Design review: a nanobody against the UPF0125 protein BWZ07_01872

The binder covers a patch of helices and adjoining loops on the UPF0125 protein BWZ07_01872 from Pseudomonadota, a surface that mixes acidic side chains with exposed leucines. All structures and binding changes here come from computation, and none has been measured in the lab.

Target sequence: MSDSRNLQVEVVYALPDRVWRVPLVLASGSTVGDAVAASGLLDRLEDLANKPLDCGVFSQACSLNRVLQDGDRVEIYRPLLCDPKEVRRERAKR

Starting nanobody: DVQLQASGGGSVQAGGSLRLSCVASQNISSLFFDGWYRQVPGSQRERVALITVSITQYAGSVEGRFTISRDNAKNSIYLQMNNLKPEDSAVYYCRALTTGIYWGQGTQVTVSS

Backbone model:
């Protein structure tokens, strides 16, 4: 048995007033990480650079190692600039 | 946190070769190298070579001259740079994806004519 075709997926990054969608054709066995890297969004969008990378498939968080299925929509989540847990941890270090 | 250590830069005459190495300081099974990038002061950082699980890509300006490779057992990627030109002079950085986007410290490559 073989997947007779490549996977058709898309990588999405959405802001309240803008959305970027990048359709990709990837080999069977490709991961969420492959899609994110191949999309070029991390290189084109400054608000993603040097920030935590959170992704999901159909609104469910997942690791970069998750193997894709045909039709998957990989979502890059909007980075948080101020994490309430990080603020509490900084104060607790006293 | 993941720390990336890039090395192998230096000065070389045009036509020469250098091999860059990037080693992750932590042995993380989910470490996902992304590739090599370079930056000339005052310019944006540009992708030179991408290496993922299933994809290898090169910038057109280095295709045929540079080769990226990966050694997962050593948590490393490499960039073999042949037939170097003065316009390849830049600070070179490696990048990895894991729980975030992580950059190595740059390594300077200087190609004199």
């Amino acid at each position: 048995m073989s997947d007779s075709r490549n996977l058709q997926v898309e990588v999405v990054y959405a802001l309240p007033d803008r959305v970027w969608r990048v359709p990709l054709v990837l080999a069977s066995g490709s991961t969420v990480g492959d899609a994110v890297a191949a999309s070029g969004l991390l290189d084109r969008l400054e608000d993603l650079a040097n920030k935590p990378l959170d992704c999901g498939v159909f609104s469910q968080a997942c690791s970069l190692n998750r193997v894709l299925q045909d039709g998957d929509r990989v979502e890059i989540y909007r980075p948080l600039l101020c994490d309430p847990k990080e603020v509490r941890r900084e104060r607790a270090k006293r | 946190d993941v720390q990336l250590q890039a090395s192998g830069g230096g000065s070389v005459q045009a036509g020469g070769s250098l091999r860059l190495s990037c080693v992750a300081s932590q042995n993380i099974s989910s470490l996902f190298f992304d590739g090599w990038y370079r930056q000339v002061p005052g310019s944006q950082r540009e992708r030179v070579a991408l290496i993922t699980v299933s994809i290898t890509q090169y910038a057109g300006s280095v295709e045929g001259r540079f080769t990226i490779s990966r050694d997962n057992a050593k948590n490393s990627i490499y960039l073999q740079m042949n037939n170097l030109k003065p316009e390849d002079s830049a600070v070179y950085y490696c990048r990895a994806l894991t729980t975030g986007i992580y950059w190595g410290q740059g390594t300077q490559v200087t190609v004199s004519s």

Numbering is sequential along each chain, with no antibody scheme. In the starting design, CDR1 and CDR2 lie around target Ser30, Gly33 and Asp34, while CDR3 lies against target Leu42 and Leu53. Binder Tyr37, Arg47 and Arg95 gather around target Asp43. Each candidate makes replacements in the current lead, initially this starting nanobody, and is compared with it.

Candidate 1. R95D replaces the CDR3 arginine that forms a salt bridge with target Asp43. If it is engineered into this binder, the target is predicted to find it a looser partner. No reliable binding pose emerges. The likely reason is that the salt bridge disappears and a negative charge now faces another negative charge.

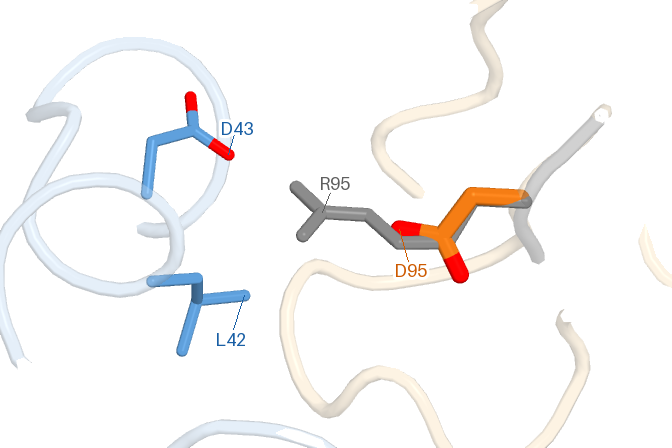
R95D laid onto the earlier design's pose beside target Leu42 and Asp43, with the old side chain gray, the new one orange and target residues blue. Here and below, any dashes link polar atoms that lie close in one sampled model; the description keeps to bonds found in a majority of the models.

Candidate 2. T98K replaces a CDR3 threonine that only grazes target Leu64. Grafting it onto the current lead leaves the predicted grip about the same, so it is not kept. The lysine also just brushes that leucine, which suggests little use for a charge here. Elsewhere, binder Ile55 gains packing on target Asp34 and binder Leu97 on target Leu64, while binder Trp103 loses its hydrogen bond to target Asn50.

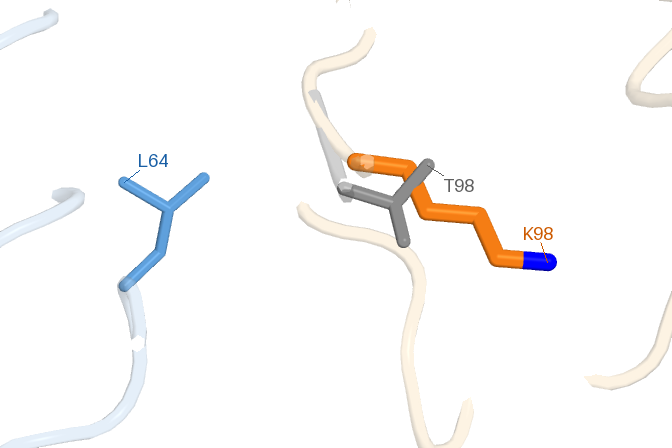
T98K beside target Leu64.

Candidate 3. R95H puts histidine in place of the arginine paired with target Asp43. Relative to the current lead, it is predicted to bind worse. The complex cannot be placed with confidence. Histidine is shorter and mostly uncharged at neutral pH, so it probably cannot maintain the ion pair.

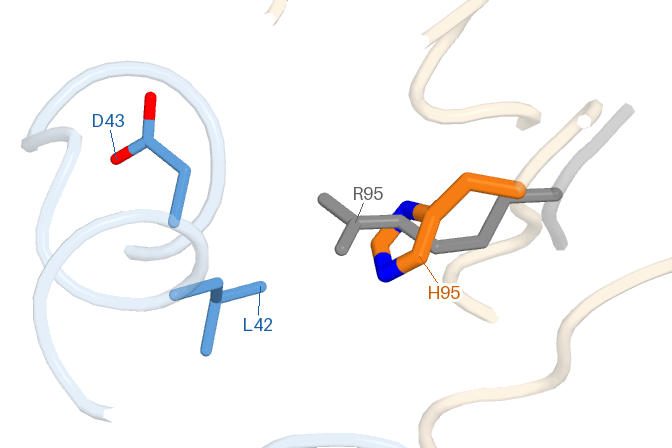
R95H near target Leu42 and Asp43.

Candidate 4. L50D replaces a CDR2 leucine in slight contact with target Ala37. The model suggests that it leaves affinity lower than before, and offers no dependable pose. A carboxylate is plausibly a poor neighbor for an alanine methyl group on an already acidic surface.

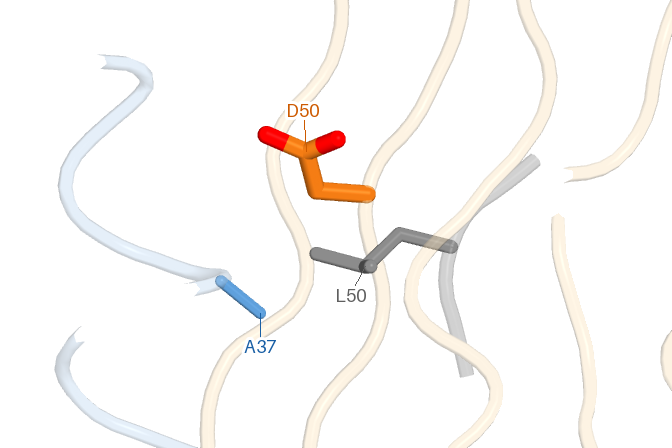
L50D beside target Ala37.

Candidate 5. L50Y and G100S replace that same leucine beside target Ala37 and a CDR3 glycine that skims target Lys51, Pro52 and Leu53. In our computational screen, the pair is predicted to weaken binding. How this candidate would sit is uncertain. Tyrosine may be too bulky, or serine may alter the loop, and the two effects cannot be separated.

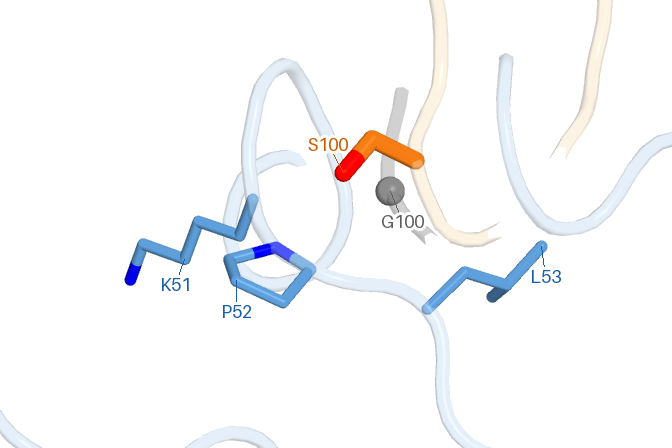
G100S beside target Lys51, Pro52 and Leu53.

Candidate 6. V53L and R95N replace a CDR2 valine, which packs on target Asp34 and hydrogen-bonds to it through the backbone, and the arginine bridging to target Asp43. With both built in, the binder is expected to be a looser partner. It settles into no convincing pose. Losing the positive charge could suffice, as with the other replacements at binder position 95, so little can be concluded about leucine.

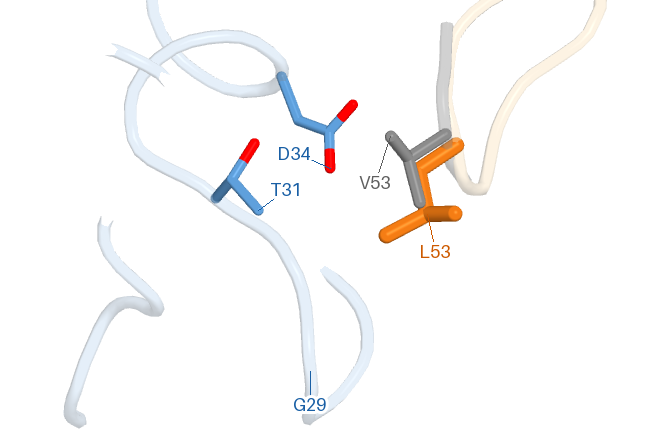
V53L laid onto the earlier design's pose near target Gly29, Thr31 and Asp34.

Candidate 7. T52G and T98W replace a CDR2 threonine hydrogen-bonded to target Asp34 and the CDR3 threonine grazing target Leu64. Grafting them onto the current lead greatly improves its predicted grip, and this becomes the new lead. The glycine only brushes target Asp34, and the tryptophan only brushes target Leu53 and Leu64. Around them, binder Leu50 gains packing on target Ala38, binder Val53 packs on target Thr31, and binder Ser54 hydrogen-bonds to the backbone of target Gly29. Binder Trp103 loses its bond to target Asn50. Removing a side chain may let CDR2 settle closer, but neither replacement is tested alone.

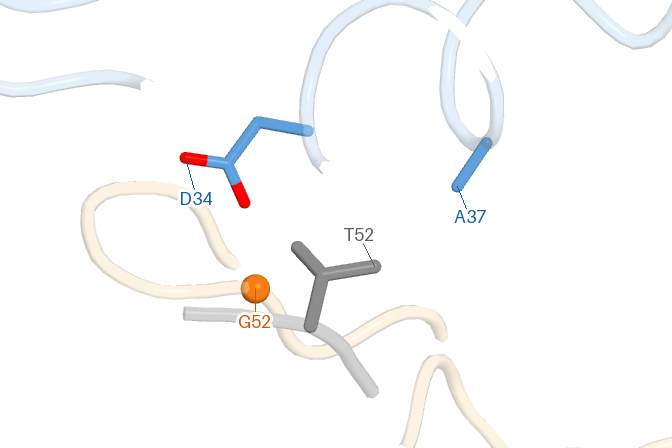
T52G near target Asp34 and Ala37.

Candidate 8. R95Y replaces the arginine that still pairs with target Asp43. Relative to the current lead, it is predicted to bind far worse. No trustworthy pose remains. Tyrosine offers size and a hydrogen-bond donor, so the missing positive charge is again the simplest explanation.

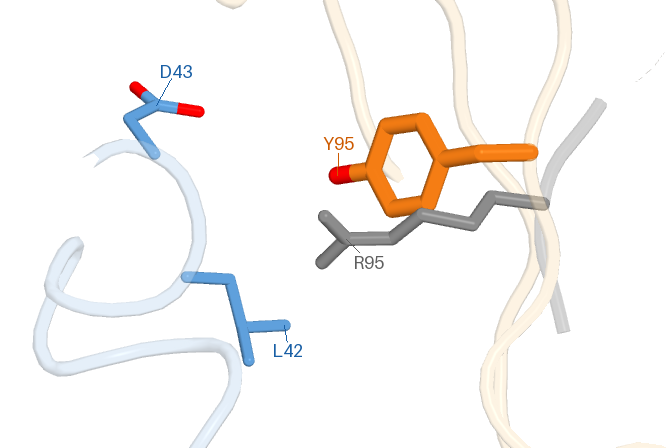
R95Y near target Leu42 and Asp43.

Candidate 9. G52S and I101T replace the glycine next to target Asp34 and a CDR3 isoleucine packed on target Leu42. The model suggests that they leave affinity much lower than before, with the binding arrangement unresolved. Serine may take back the room that glycine freed, and threonine brings a hydroxyl into a hydrophobic contact. Either could be responsible.

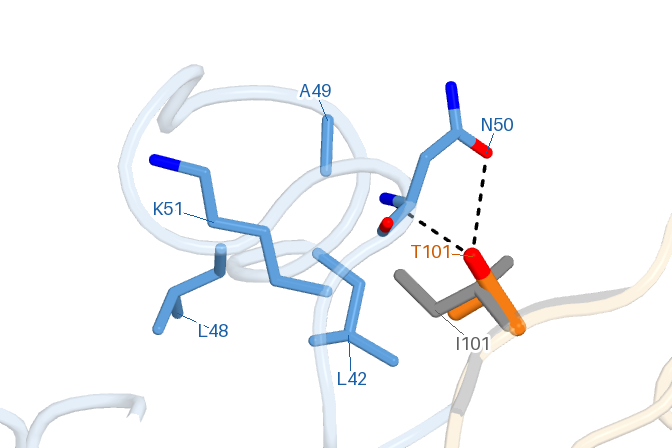
I101T near target Leu42, Leu48, Ala49, Asn50 and Lys51.

Candidate 10. L97F replaces the CDR3 leucine resting on target Leu42 and Leu53. In our computational screen, it is predicted to weaken binding. The ring keeps both contacts and also reaches target Val36, Ala37 and Leu64, so the contacts alone do not explain the loss. Perhaps a rigid, larger side chain crowds a site that leucine already fits.

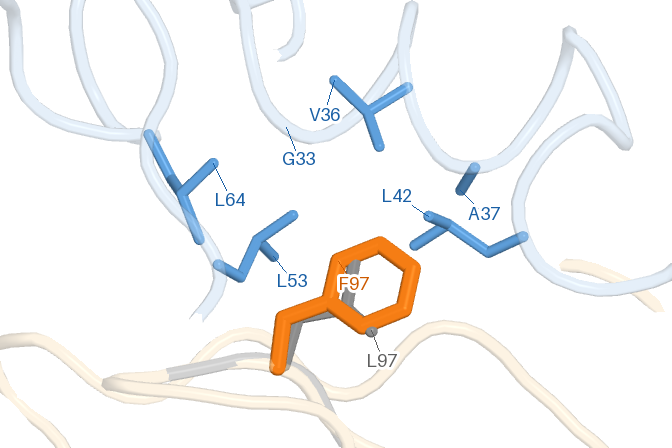
L97F among target Gly33, Val36, Ala37, Leu42, Leu53 and Leu64.

Candidate 11. I55V and G100R replace a CDR2 isoleucine packed on target Asp34 and the glycine skimming target Lys51, Pro52 and Leu53. If both are engineered in, the target is predicted to find a tighter partner, and both are carried forward. Valine keeps the packing, arginine lightly touches target Asn50 through Leu53, and binder Tyr37 gains a hydrogen bond to target Asp43. That bond may help, but the arginine forms no salt bridge, and the gain cannot be assigned to either replacement.

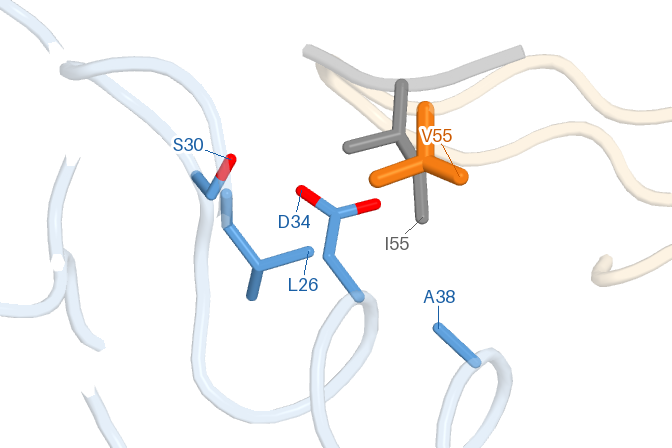
I55V near target Leu26, Ser30, Asp34 and Ala38.

Candidate 12. S54T replaces a CDR2 serine that hydrogen-bonds to the backbone of target Gly29, packs on target Ser30 and bonds through its own backbone to target Asp34. Grafting it onto the current lead improves the predicted grip, making this the new lead. Threonine keeps the backbone bond to target Asp34, hydrogen-bonds to target Ser30 instead of Gly29, and packs on target Ala27, Gly29 and Ser30. Its extra methyl group probably fills space along this loop while the hydroxyl keeps a polar partner.

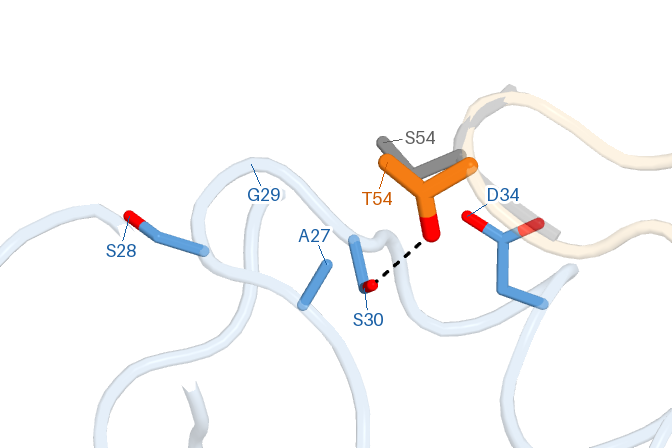
S54T beside target Ala27, Ser28, Gly29, Ser30 and Asp34.

Candidate 13. V53S and I101A replace the valine that packs on target Thr31 and backbone-bonds to target Asp34, and the isoleucine on target Leu42 and Ala49. Relative to the current lead, the pair is predicted to bind far worse. Serine adds a hydrogen bond to target Asp34 but leaves Thr31, and alanine only grazes target Ala49. Binder Phe32 loses target Leu64, while binder Thr54 loses its backbone bond to target Asp34 and binder Val55 its packing there. Shrinking two hydrophobic side chains appears to loosen their neighbors too.

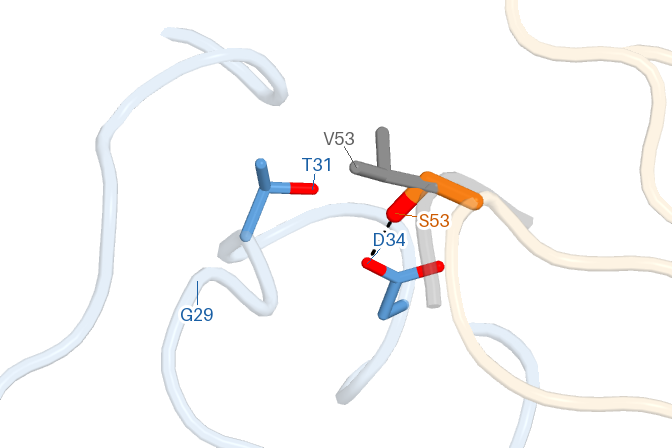
V53S near target Gly29, Thr31 and Asp34.

Candidate 14. V53S and T99N replace the valine on target Thr31 and Asp34 and a CDR3 threonine joined to target Leu53 by a hydrogen bond between backbones. The model suggests that they leave affinity lower than before. Asparagine preserves that bond, which needs no particular side chain. Serine again trades packing on target Thr31 for a bond to target Asp34, and binder Thr54 loses its backbone bond there. The visible damage lies in CDR2, though the asparagine may also contribute.

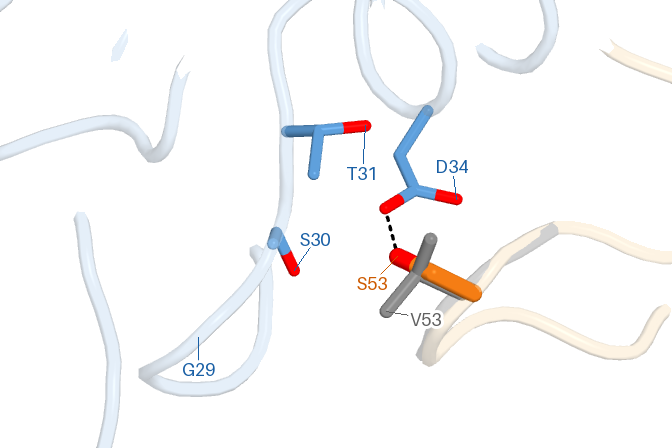
V53S near target Gly29, Ser30, Thr31 and Asp34.

Candidate 15. F32A and V53S replace the CDR1 phenylalanine packed on target Gly33, Asp34 and Leu64, and the valine on target Thr31 and Asp34. In our computational screen, they are predicted to weaken binding sharply. Alanine makes no consistent contact, while serine bonds to target Asp34 and the backbone of Gly29. Binder Leu97 picks up target Ala37, but binder Ser29 loses its backbone bond to target Asn65, and binder Tyr37 loses hold of target Asp43. Such scattered losses suggest that the whole binder shifts.

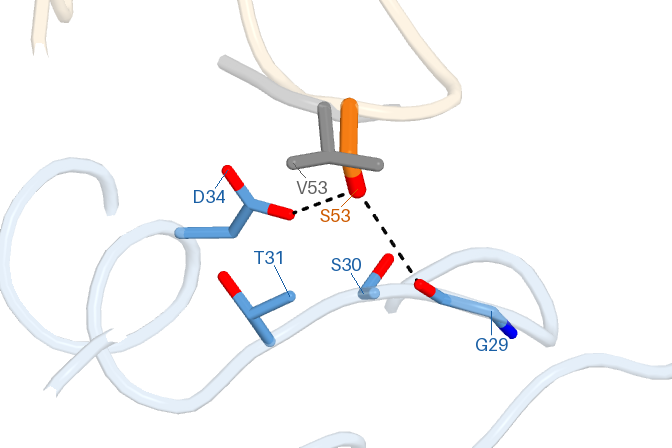
V53S beside target Gly29, Ser30, Thr31 and Asp34.

Candidate 16. V53S and L97F replace the valine on target Thr31 and Asp34 and the leucine on target Leu42 and Leu53. With both built in, the binder is expected to be a much looser partner. Serine makes its extra bond to target Asp34, and the ring spreads to target Gly33, Val36, Ala37 and Leu64. Binder Leu50 loses target Ala38, and binder Thr54 loses its packing on target Ser30 and its backbone bond to Asp34. The ring may push CDR2 away just as the valine's support is removed.

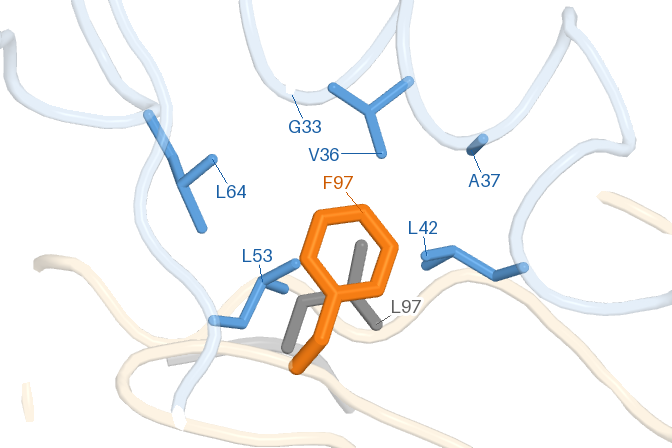
L97F surrounded by target Gly33, Val36, Ala37, Leu42, Leu53 and Leu64.

Candidate 17. F32A and I101A replace the phenylalanine on target Gly33, Asp34 and Leu64 and the isoleucine on target Leu42 and Ala49. Grafting them onto the current lead loosens its predicted grip. Binder Ala32 packs only on target Gly33, and binder Ala101 merely brushes target Lys51. Reduced hydrophobic packing is the likely cause, although each position's share is unknown.

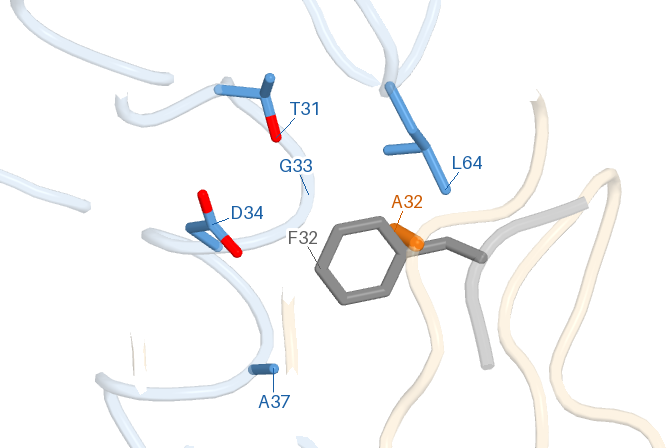
F32A near target Thr31, Gly33, Asp34, Ala37 and Leu64.

Candidate 18. V53S alone replaces the valine that packs on target Thr31 and backbone-bonds to target Asp34. Relative to the current lead, it is predicted to bind worse. Serine keeps the backbone bond and adds another to target Asp34, but gives up the packing, and no other contacts change. The valine's packing therefore seems worth more than the added hydrogen bond. The larger losses in candidates 13, 15 and 16 suggest that the accompanying replacements add costs of their own.

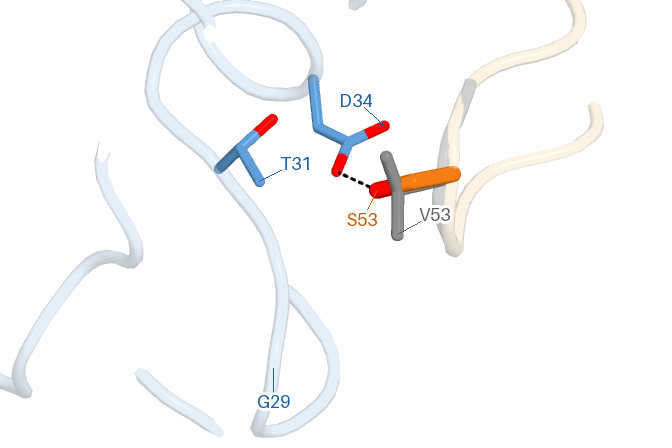
V53S shown with target Gly29, Thr31 and Asp34.

The best design overall is candidate 12, carrying T52G, S54T, I55V, T98W and G100R. It is predicted to bind far better than the starting nanobody, although confidence in its modelled interface is only moderate.

Final nanobody: DVQLQASGGGSVQAGGSLRLSCVASQNISSLFFDGWYRQVPGSQRERVALIGVTVTQYAGSVEGRFTISRDNAKNSIYLQMNNLKPEDSAVYYCRALWTRIYWGQGTQVTVSS

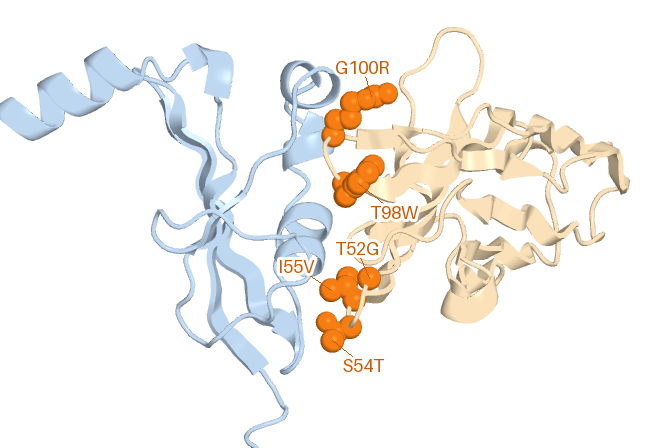
The whole final complex, with the target pale blue, the binder pale orange and the side chains that differ from the start as orange spheres.

Against this target, the predictions favor a positive charge facing target Asp43. Binder Arg95 supplies it, alongside binder Arg47 and Tyr37, and every candidate lacking Arg95 loses a credible pose. They also favor a closely fitted CDR2, with binder Val53 packed on target Thr31, binder Thr54 against the target loop around Ser30, and both backbones bonded to target Asp34. Binder Gly52, Val55, Trp98 and Arg100 belong to the favored design, but they enter in pairs and their individual value is unknown.

The remaining surface appears to want hydrophobic side chains of matching size: binder Leu97 on target Leu42 and Leu53, and binder Leu50 on target Ala37 and Ala38. On evidence from paired replacements only, it also favors binder Phe32 on target Gly33, Asp34 and Leu64, and binder Ile101 on target Leu42 and Ala49. Binder position 99 holds target Leu53 through its backbone. The predictions argue against a neutral or acidic residue at binder position 95, an acid at 50, a phenylalanine at 97, and giving up the packing at 53 for an extra hydrogen bond.